# Reshaping an antibody's contacts with beta-L-arabinobiosidase

The starting design is an antibody Fv set against part of beta-L-arabinobiosidase (HypBA2) from Bifidobacterium longum subsp. longum. All structures and binding effects here are computed, not measured.

Target sequence: TNVDSASKSTTNVAKDADVTGTTYAEKDTNYPAKNAVDGKTVMESFWGTKGSENKTDTLNIKFKDGKQKIDDIRLYFYQSSSSQTISGYAEPANYKLEYQKDDGTWAPIADQVRTPNYAGANYNRIQFTPVETTTIRVTFTPQAGMAVGVKEIEAYNT

Starting design: VH: QVQLVQSGAEVKKPGASVKVSCKAFGYTFTGHYLHWVRQAPGQGLEWVGWINPDSGDTNYAQKFQGRVTMTRDTSISTAYMELSRLRSDDTAVYYCARVRWGYDAFDIWGQGTMVTVSS VL: DIQMTQSPSSVSASVGDRVTIACRASESISSYLNWYQQRPGKAPQLLIYAASRLQSGVPSRFSGSGSGTDFTLTINSLQPEDFATYYCQQSWYYPWTFGGGTKLEIK

Predicted starting complex, target first:
Amino acid sequence: TNVDSASKSTTNVAKDADVTGTTYAEKDTNYPAKNAVDGKTVMESFWGTKGSENKTDTLNIKFKDGKQKIDDIRLYFYQSSSSQTISGYAEPANYKLEYQKDDGTWAPIADQVRTPNYAGANYNRIQFTPVETTTIRVTFTPQAGMAVGVKEIEAYNT
Amino acid sequence: QVQLVQSGAEVKKPGASVKVSCKAFGYTFTGHYLHWVRQAPGQGLEWVGWINPDSGDTNYAQKFQGRVTMTRDTSISTAYMELSRLRSDDTAVYYCARVRWGYDAFDIWGQGTMVTVSS
Amino acid sequence: DIQMTQSPSSVSASVGDRVTIACRASESISSYLNWYQQRPGKAPQLLIYAASRLQSGVPSRFSGSGSGTDFTLTINSLQPEDFATYYCQQSWYYPWTFGGGTKLEIK
């Protein structure tokens, strides 16, 4: 099918995406990567990097329906509080958004407008010049002494 | 119209402190991280760290940890870098620079502030 | 820390020449590699971001290429105003680090 106008909707194309390319996916965490694409933004459903020895960790999102045109990504971060049993998580110090080109190489997503412009504790909206791709990835640099938790990543053509 | 304007040159003795200012014009001050980069005479560029002007959060290169403090005053769109216990090898031009989102590149630089540390 | 190795450290060339400057990262930085031009006595200015994208206002004789660890800045048809020092810089992981610079001298 044509990916141009058919993708303009409220459809989250990242839901149920293949996340097997994710670093620190499941073997050493109680909060596996699939939680970031299950359509839930509640606090118990997140991908968590606590315990990771990596300097950064990358969430890899291969769309289940193949190549998609997208221009809008939404990131929902988990943040620990004193009233919760899940500790050691805060929004990342930095996150980098990339898409996979047809030749398999990665490129930064161009012309990003971030709301908020730093990593907000919960909801973050990133709008950008549309790309057509099968796969996106987000690389997170944690704050010192903290881990990164991603409740959900969503992708839209708006 | 978008620019960063820094405070003037400083001459300091070893052991003293210096505080350099960087005032933003032509854009929303809290909307971009500000970084500090220094350059010793005749040498290359060295990253010092950044401040998020909105939250006040900072991140410093390890070699400056414990000696550098970055602050800001959002009411006057101004960032500050203070470096303490100065040594002669801190002699450098100190630049503030704005980060371009998405690519993390320094798209706007201040004019630089020469800090000379001599006995 | 990601070490950035830039070569050559200096080059002399004539107006109209093609000049190539190399930059190598000690580990992959994807395409998060920037190039700056610094004229004597001036602050650096952004030339190239994301390895290959031209900053607004930069002449098309400048180009960048590469991904991963190996990157190149090329200046086609060198002009007198291109006399400057050029720095590569990675922005993949903190601390952000610069190459040692390449001083371009016009014969």

Numbering runs sequentially along each chain, not by an antibody scheme. The heavy-chain loops gather around target Asn117 and Tyr118, with CDR-H3 also reaching Asp111 and Arg114. The light chain covers the strands bearing target Lys96, Glu98 and Pro108, and heavy-chain Asp104 forms a salt bridge with that lysine. Each trial alters the working design, the best so far.

## Trial 1: heavy-chain G102A

Gly102 in CDR-H3 only grazes target Pro108 and Gln112. With alanine, predicted affinity is much lower, and the replacement is dropped. The antibody can no longer be placed reliably, so contacts offer no explanation. This version of the loop may need glycine's flexibility or small size.

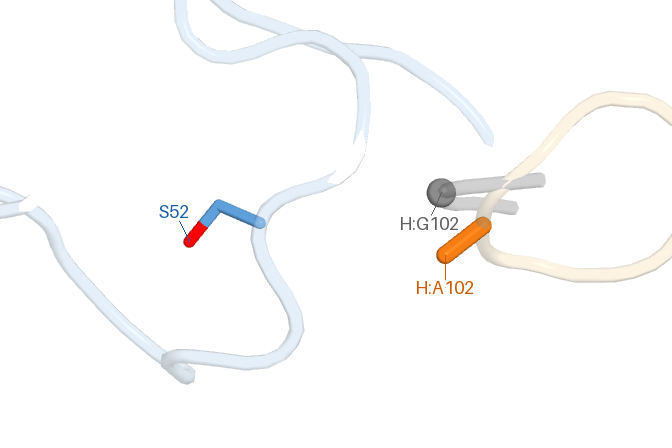
Heavy-chain G102A with target Ser52, the old binder overlaid on the new pose (old side chain gray, new orange, target blue). Throughout, dashed lines are the polar contacts of just the one model drawn; the text counts only contacts that most of the models share.

## Trial 2: heavy-chain R100Y + light-chain Y93T

Heavy-chain Arg100 forms a salt bridge with target Asp111, while light-chain Tyr93 rests against target Lys55 and Thr56. Predicted affinity is about the same, and neither replacement is kept. Tyr100 hydrogen-bonds to the target's Gln112 backbone, while the smaller Thr93 scarcely reaches its neighbors. Gains and losses may cancel.

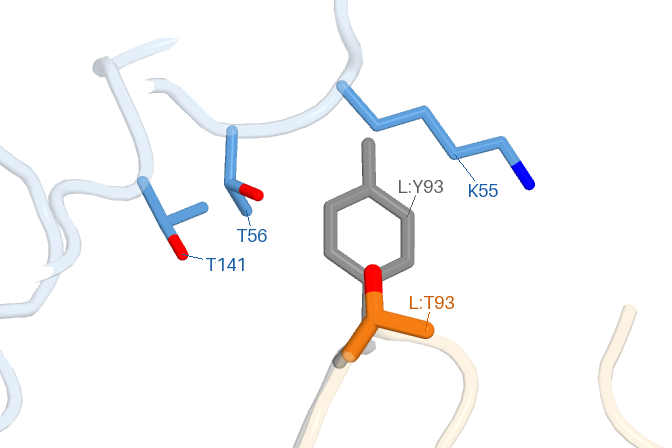
Light-chain Y93T with target Lys55, Thr56 and Thr141.

## Trial 3: heavy-chain D54N + R100P

Asp54 in CDR-H2 hydrogen-bonds to target Tyr118, and Arg100 pairs with target Asp111. Replacing both leaves predicted affinity essentially unchanged, so the starting design stays. Both interactions disappear, but heavy-chain Trp101 gains contact with target Gln112, perhaps compensating.

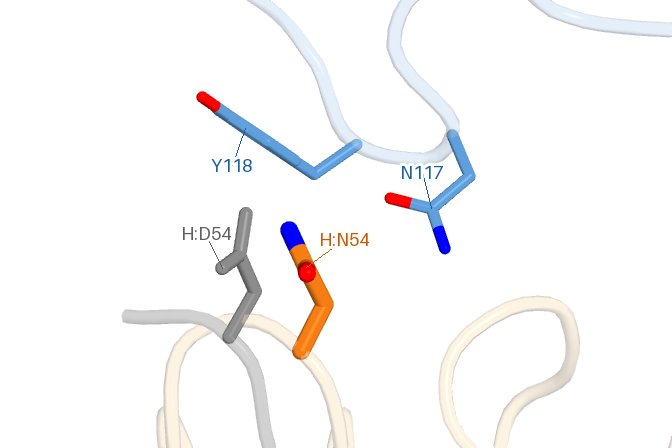
Heavy-chain D54N with target Asn117 and Tyr118.

## Trial 4: heavy-chain R100P

Now only Arg100, the partner of target Asp111, changes. Predicted affinity is higher, and this becomes the working design.

Pro100 makes no lasting target contact, but heavy-chain Trp101 again meets target Gln112. Proline restricts the backbone and may shape the loop favorably enough to outweigh the lost salt bridge and reduced packing at target Tyr118. Comparison with trial 3 suggests that D54N cancels this benefit.

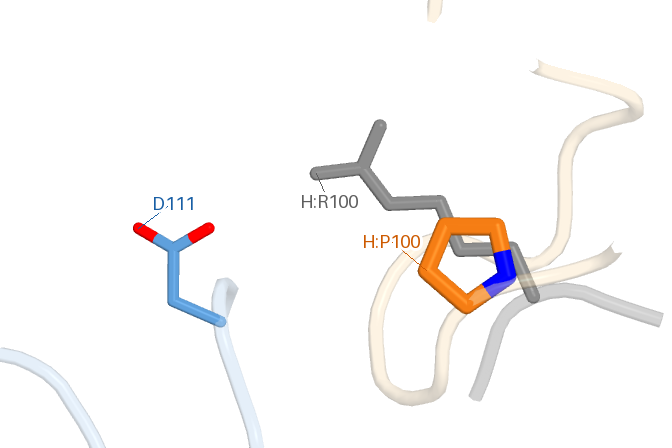
Heavy-chain R100P with target Asp111.

## Trial 5: heavy-chain P100R + light-chain W92Y

Heavy-chain Pro100 has no regular target partner, whereas light-chain Trp92 lies against target Lys96 and Thr139. Predicted affinity is much lower, and the pair is discarded. No dependable binding arrangement emerges. Since the starting design accommodates Arg100, the loss of tryptophan's broad ring probably contributes.

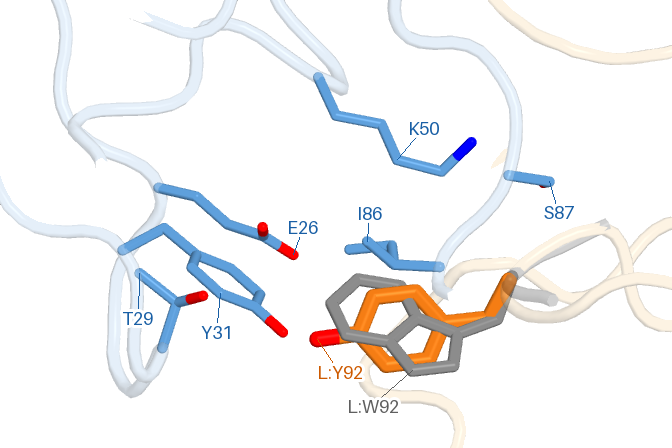
Light-chain W92Y, the old binder overlaid on the new pose, with target Glu26, Thr29, Tyr31, Lys50, Ile86 and Ser87.

## Trial 6: heavy-chain W101Y + G102A

Trp101 contacts target Gln112, Arg114 and Asn117, while Gly102 skims target Pro108, Ile109 and Gln112. The pair gives lower predicted affinity and is not kept. Tyr101 engages target Asn117 and Tyr118, and Ala102 meets Gln112. The light chain loses polar links to target Lys55 and Arg137, suggesting that local gains disturb the wider fit.

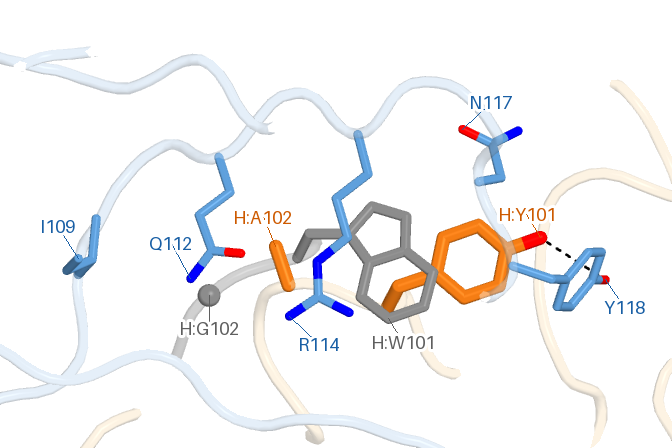
Heavy-chain W101Y + G102A with target Ile109, Gln112, Arg114, Asn117 and Tyr118.

## Trial 7: heavy-chain D54N + P100R

In the working design, Asp54 just brushes target Asn117, and Pro100 has no stable contact. Predicted affinity comes out lower, so both stay. Arg100 restores the salt bridge to target Asp111, but heavy-chain Trp101 loses its packing against target Gln112 and Arg114. That packing may matter more than the charge pair.

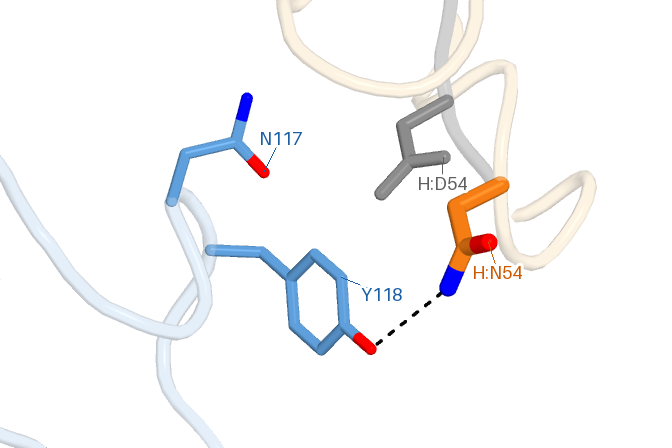
Heavy-chain D54N with target Asn117 and Tyr118.

## Trial 8: heavy-chain D57N + P100Y

Neither Asp57 in CDR-H2 nor Pro100 consistently touches the target. This variant has lower predicted affinity and is set aside. Asn57 finds no partner, while Tyr100 hydrogen-bonds to target Asp111. Heavy-chain Trp101 again loses target Gln112, which fits a shaping role for proline, though the two replacements cannot be separated.

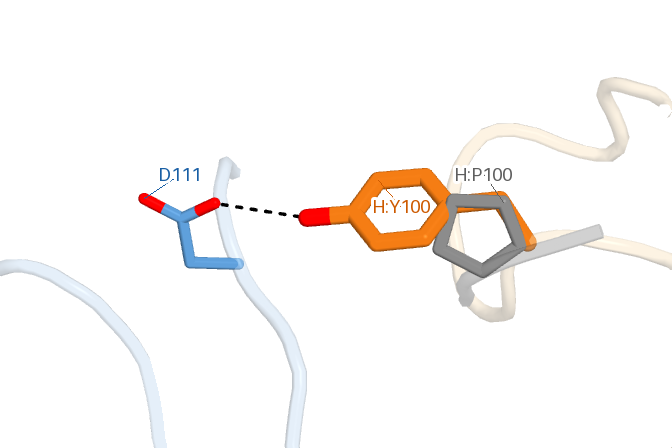
Heavy-chain P100Y with target Asp111.

## Trial 9: heavy-chain H32Y + P100W + W101Y

His32 in CDR-H1 and Pro100 lack lasting contacts, while Trp101 lies against target Gln112, Arg114 and Asn117. Predicted affinity is slightly higher, and all three replacements enter the working design.

Tyr32 reaches target Asn117, Tyr101 covers Asn117 and Tyr118, and Trp100 has no steady partner. Heavy-chain Tyr33 and Asp54 also regain target Tyr118. Closer enclosure of this target loop may explain the small gain, but no single replacement can take the credit.

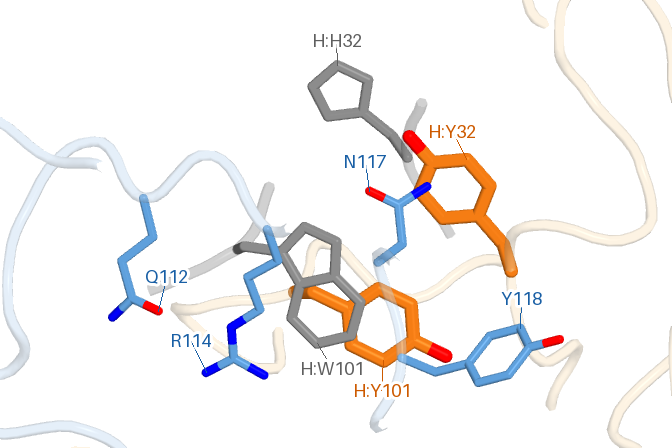
Heavy-chain H32Y + W101Y with target Gln112, Arg114, Asn117 and Tyr118.

## Trial 10: heavy-chain N52F

Asn52 in CDR-H2 lightly touches target Tyr118. Phenylalanine gives lower predicted affinity and is rejected. Its ring does meet Tyr118, but heavy-chain Tyr33 and Asp54 lose their hold there, and heavy-chain Tyr32 loses target Asn117. The added bulk seems to displace useful neighbors.

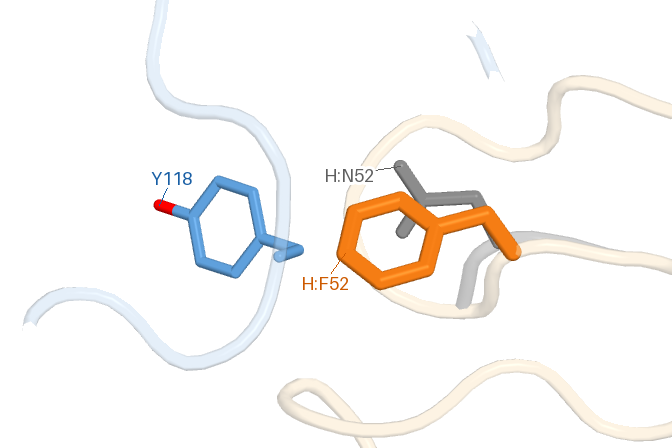
Heavy-chain N52F with target Tyr118.

## Trial 11: light-chain W96Y

Trp96 in CDR-L3 makes glancing contact with target Asn94. Predicted affinity hardly moves, so tryptophan stays. Tyr96 only skirts target Asn94 and Lys96. Heavy-chain Asp104 loses its bonds to both, perhaps offset by new contacts from heavy-chain Tyr103 to target Pro108 and Ile109.

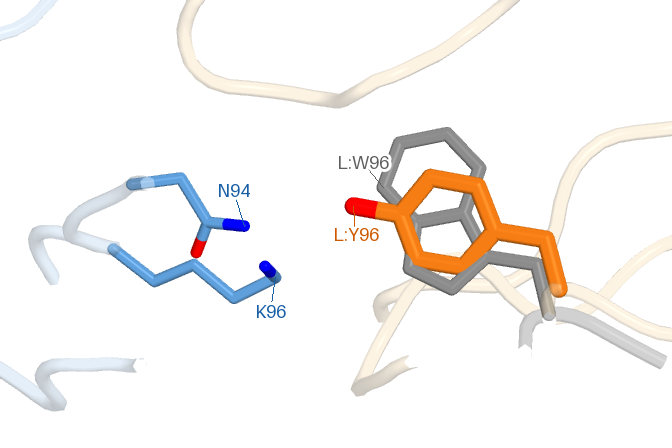
Light-chain W96Y with target Asn94 and Lys96.

## Trial 12: heavy-chain G102A

Gly102, now following Trp100 and Tyr101, brushes target Pro108, Gln112 and Arg114. Predicted affinity is lower with alanine, and glycine remains. Ala102 rests on target Gln112, and the loop gains hydrogen bonds to target Ile109 and Arg114, while heavy-chain Asp104 loses one to target Asn94. These contacts do not readily explain the decline.

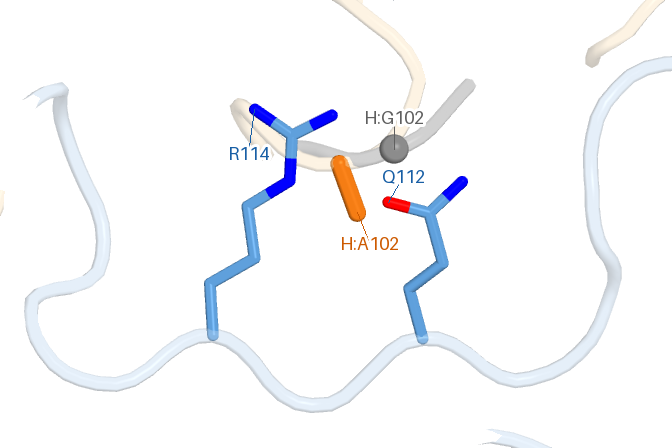
Heavy-chain G102A with target Gln112 and Arg114.

## Trial 13: heavy-chain Y101H + G102A

Tyr101 lies against target Asn117 and Tyr118, with Gly102 just within reach of Pro108, Gln112 and Arg114. Together the replacements give higher predicted affinity, and both are carried forward.

His101 keeps tyrosine's partners, and its backbone hydrogen-bonds to target Arg114. Ala102 meets target Gln112, while heavy-chain Tyr32 bonds to target Asn117 and heavy-chain Tyr103 to the Ile109 and Gln112 backbone. Only histidine distinguishes this variant from trial 12, so its smaller ring may let the loop accommodate alanine. Histidine beside glycine is untested.

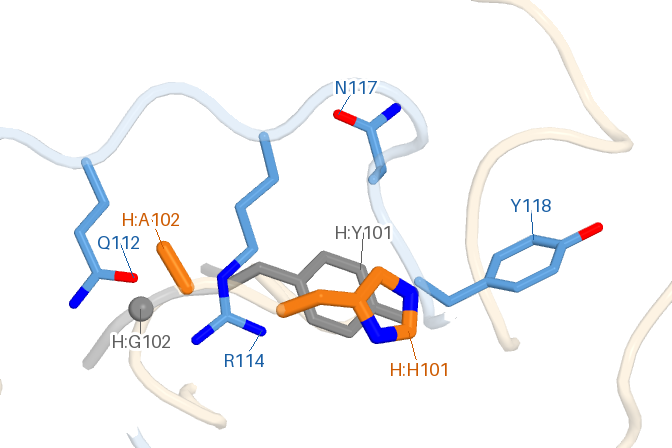
Heavy-chain Y101H + G102A with target Gln112, Arg114, Asn117 and Tyr118.

## Trial 14: light-chain W96H

Trp96 still only grazes target Asn94. With histidine, predicted affinity is much the same, and the working design stands. His96 has no persistent target contact, and some heavy-chain contacts are traded for others. As with tyrosine, the result suggests a peripheral position.

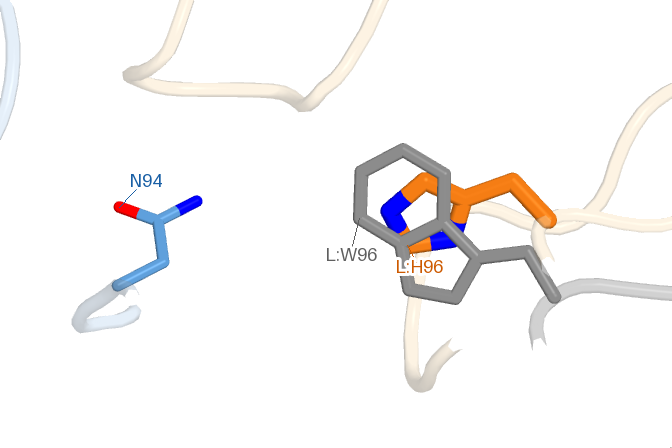
Light-chain W96H with target Asn94.

## The resulting design

The best design comes from trial 13. Relative to the start, it carries heavy-chain H32Y + R100W + W101H + G102A with an unchanged light chain. Its predicted affinity is much higher, and its interface is modelled with confidence.

Final design: VH: QVQLVQSGAEVKKPGASVKVSCKAFGYTFTGYYLHWVRQAPGQGLEWVGWINPDSGDTNYAQKFQGRVTMTRDTSISTAYMELSRLRSDDTAVYYCARVWHAYDAFDIWGQGTMVTVSS VL: DIQMTQSPSSVSASVGDRVTIACRASESISSYLNWYQQRPGKAPQLLIYAASRLQSGVPSRFSGSGSGTDFTLTINSLQPEDFATYYCQQSWYYPWTFGGGTKLEIK

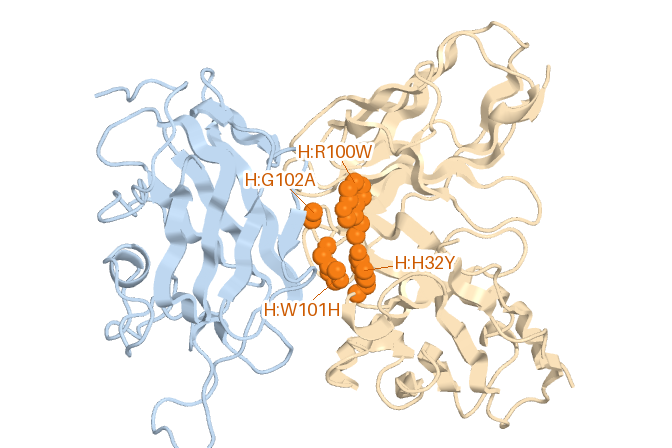
The final complex, with the target pale blue, the binder pale orange and side chains that differ from the start as orange spheres.

## What this target wants from a binder

The predictions favor polar rings around target Asn117 and Tyr118, supplied by heavy-chain Tyr32, Tyr33 and His101. They also favor heavy-chain Tyr103 hydrogen-bonding to the target backbone at Ile109, Asp111 and Gln112. Target Lys96 is held between an acid, heavy-chain Asp104, and the aromatic light-chain Tyr32 and Trp92.

CDR-H3 positions are best judged together. Heavy-chain position 100 needs no salt bridge and may act through loop shape, while Ala102 appears in an improved design only beside His101. Light-chain position 96 tolerates other rings without benefit. The predictions argue against phenylalanine at heavy-chain position 52 and, less directly, against replacing heavy-chain Asp54 with asparagine or shrinking light-chain Trp92.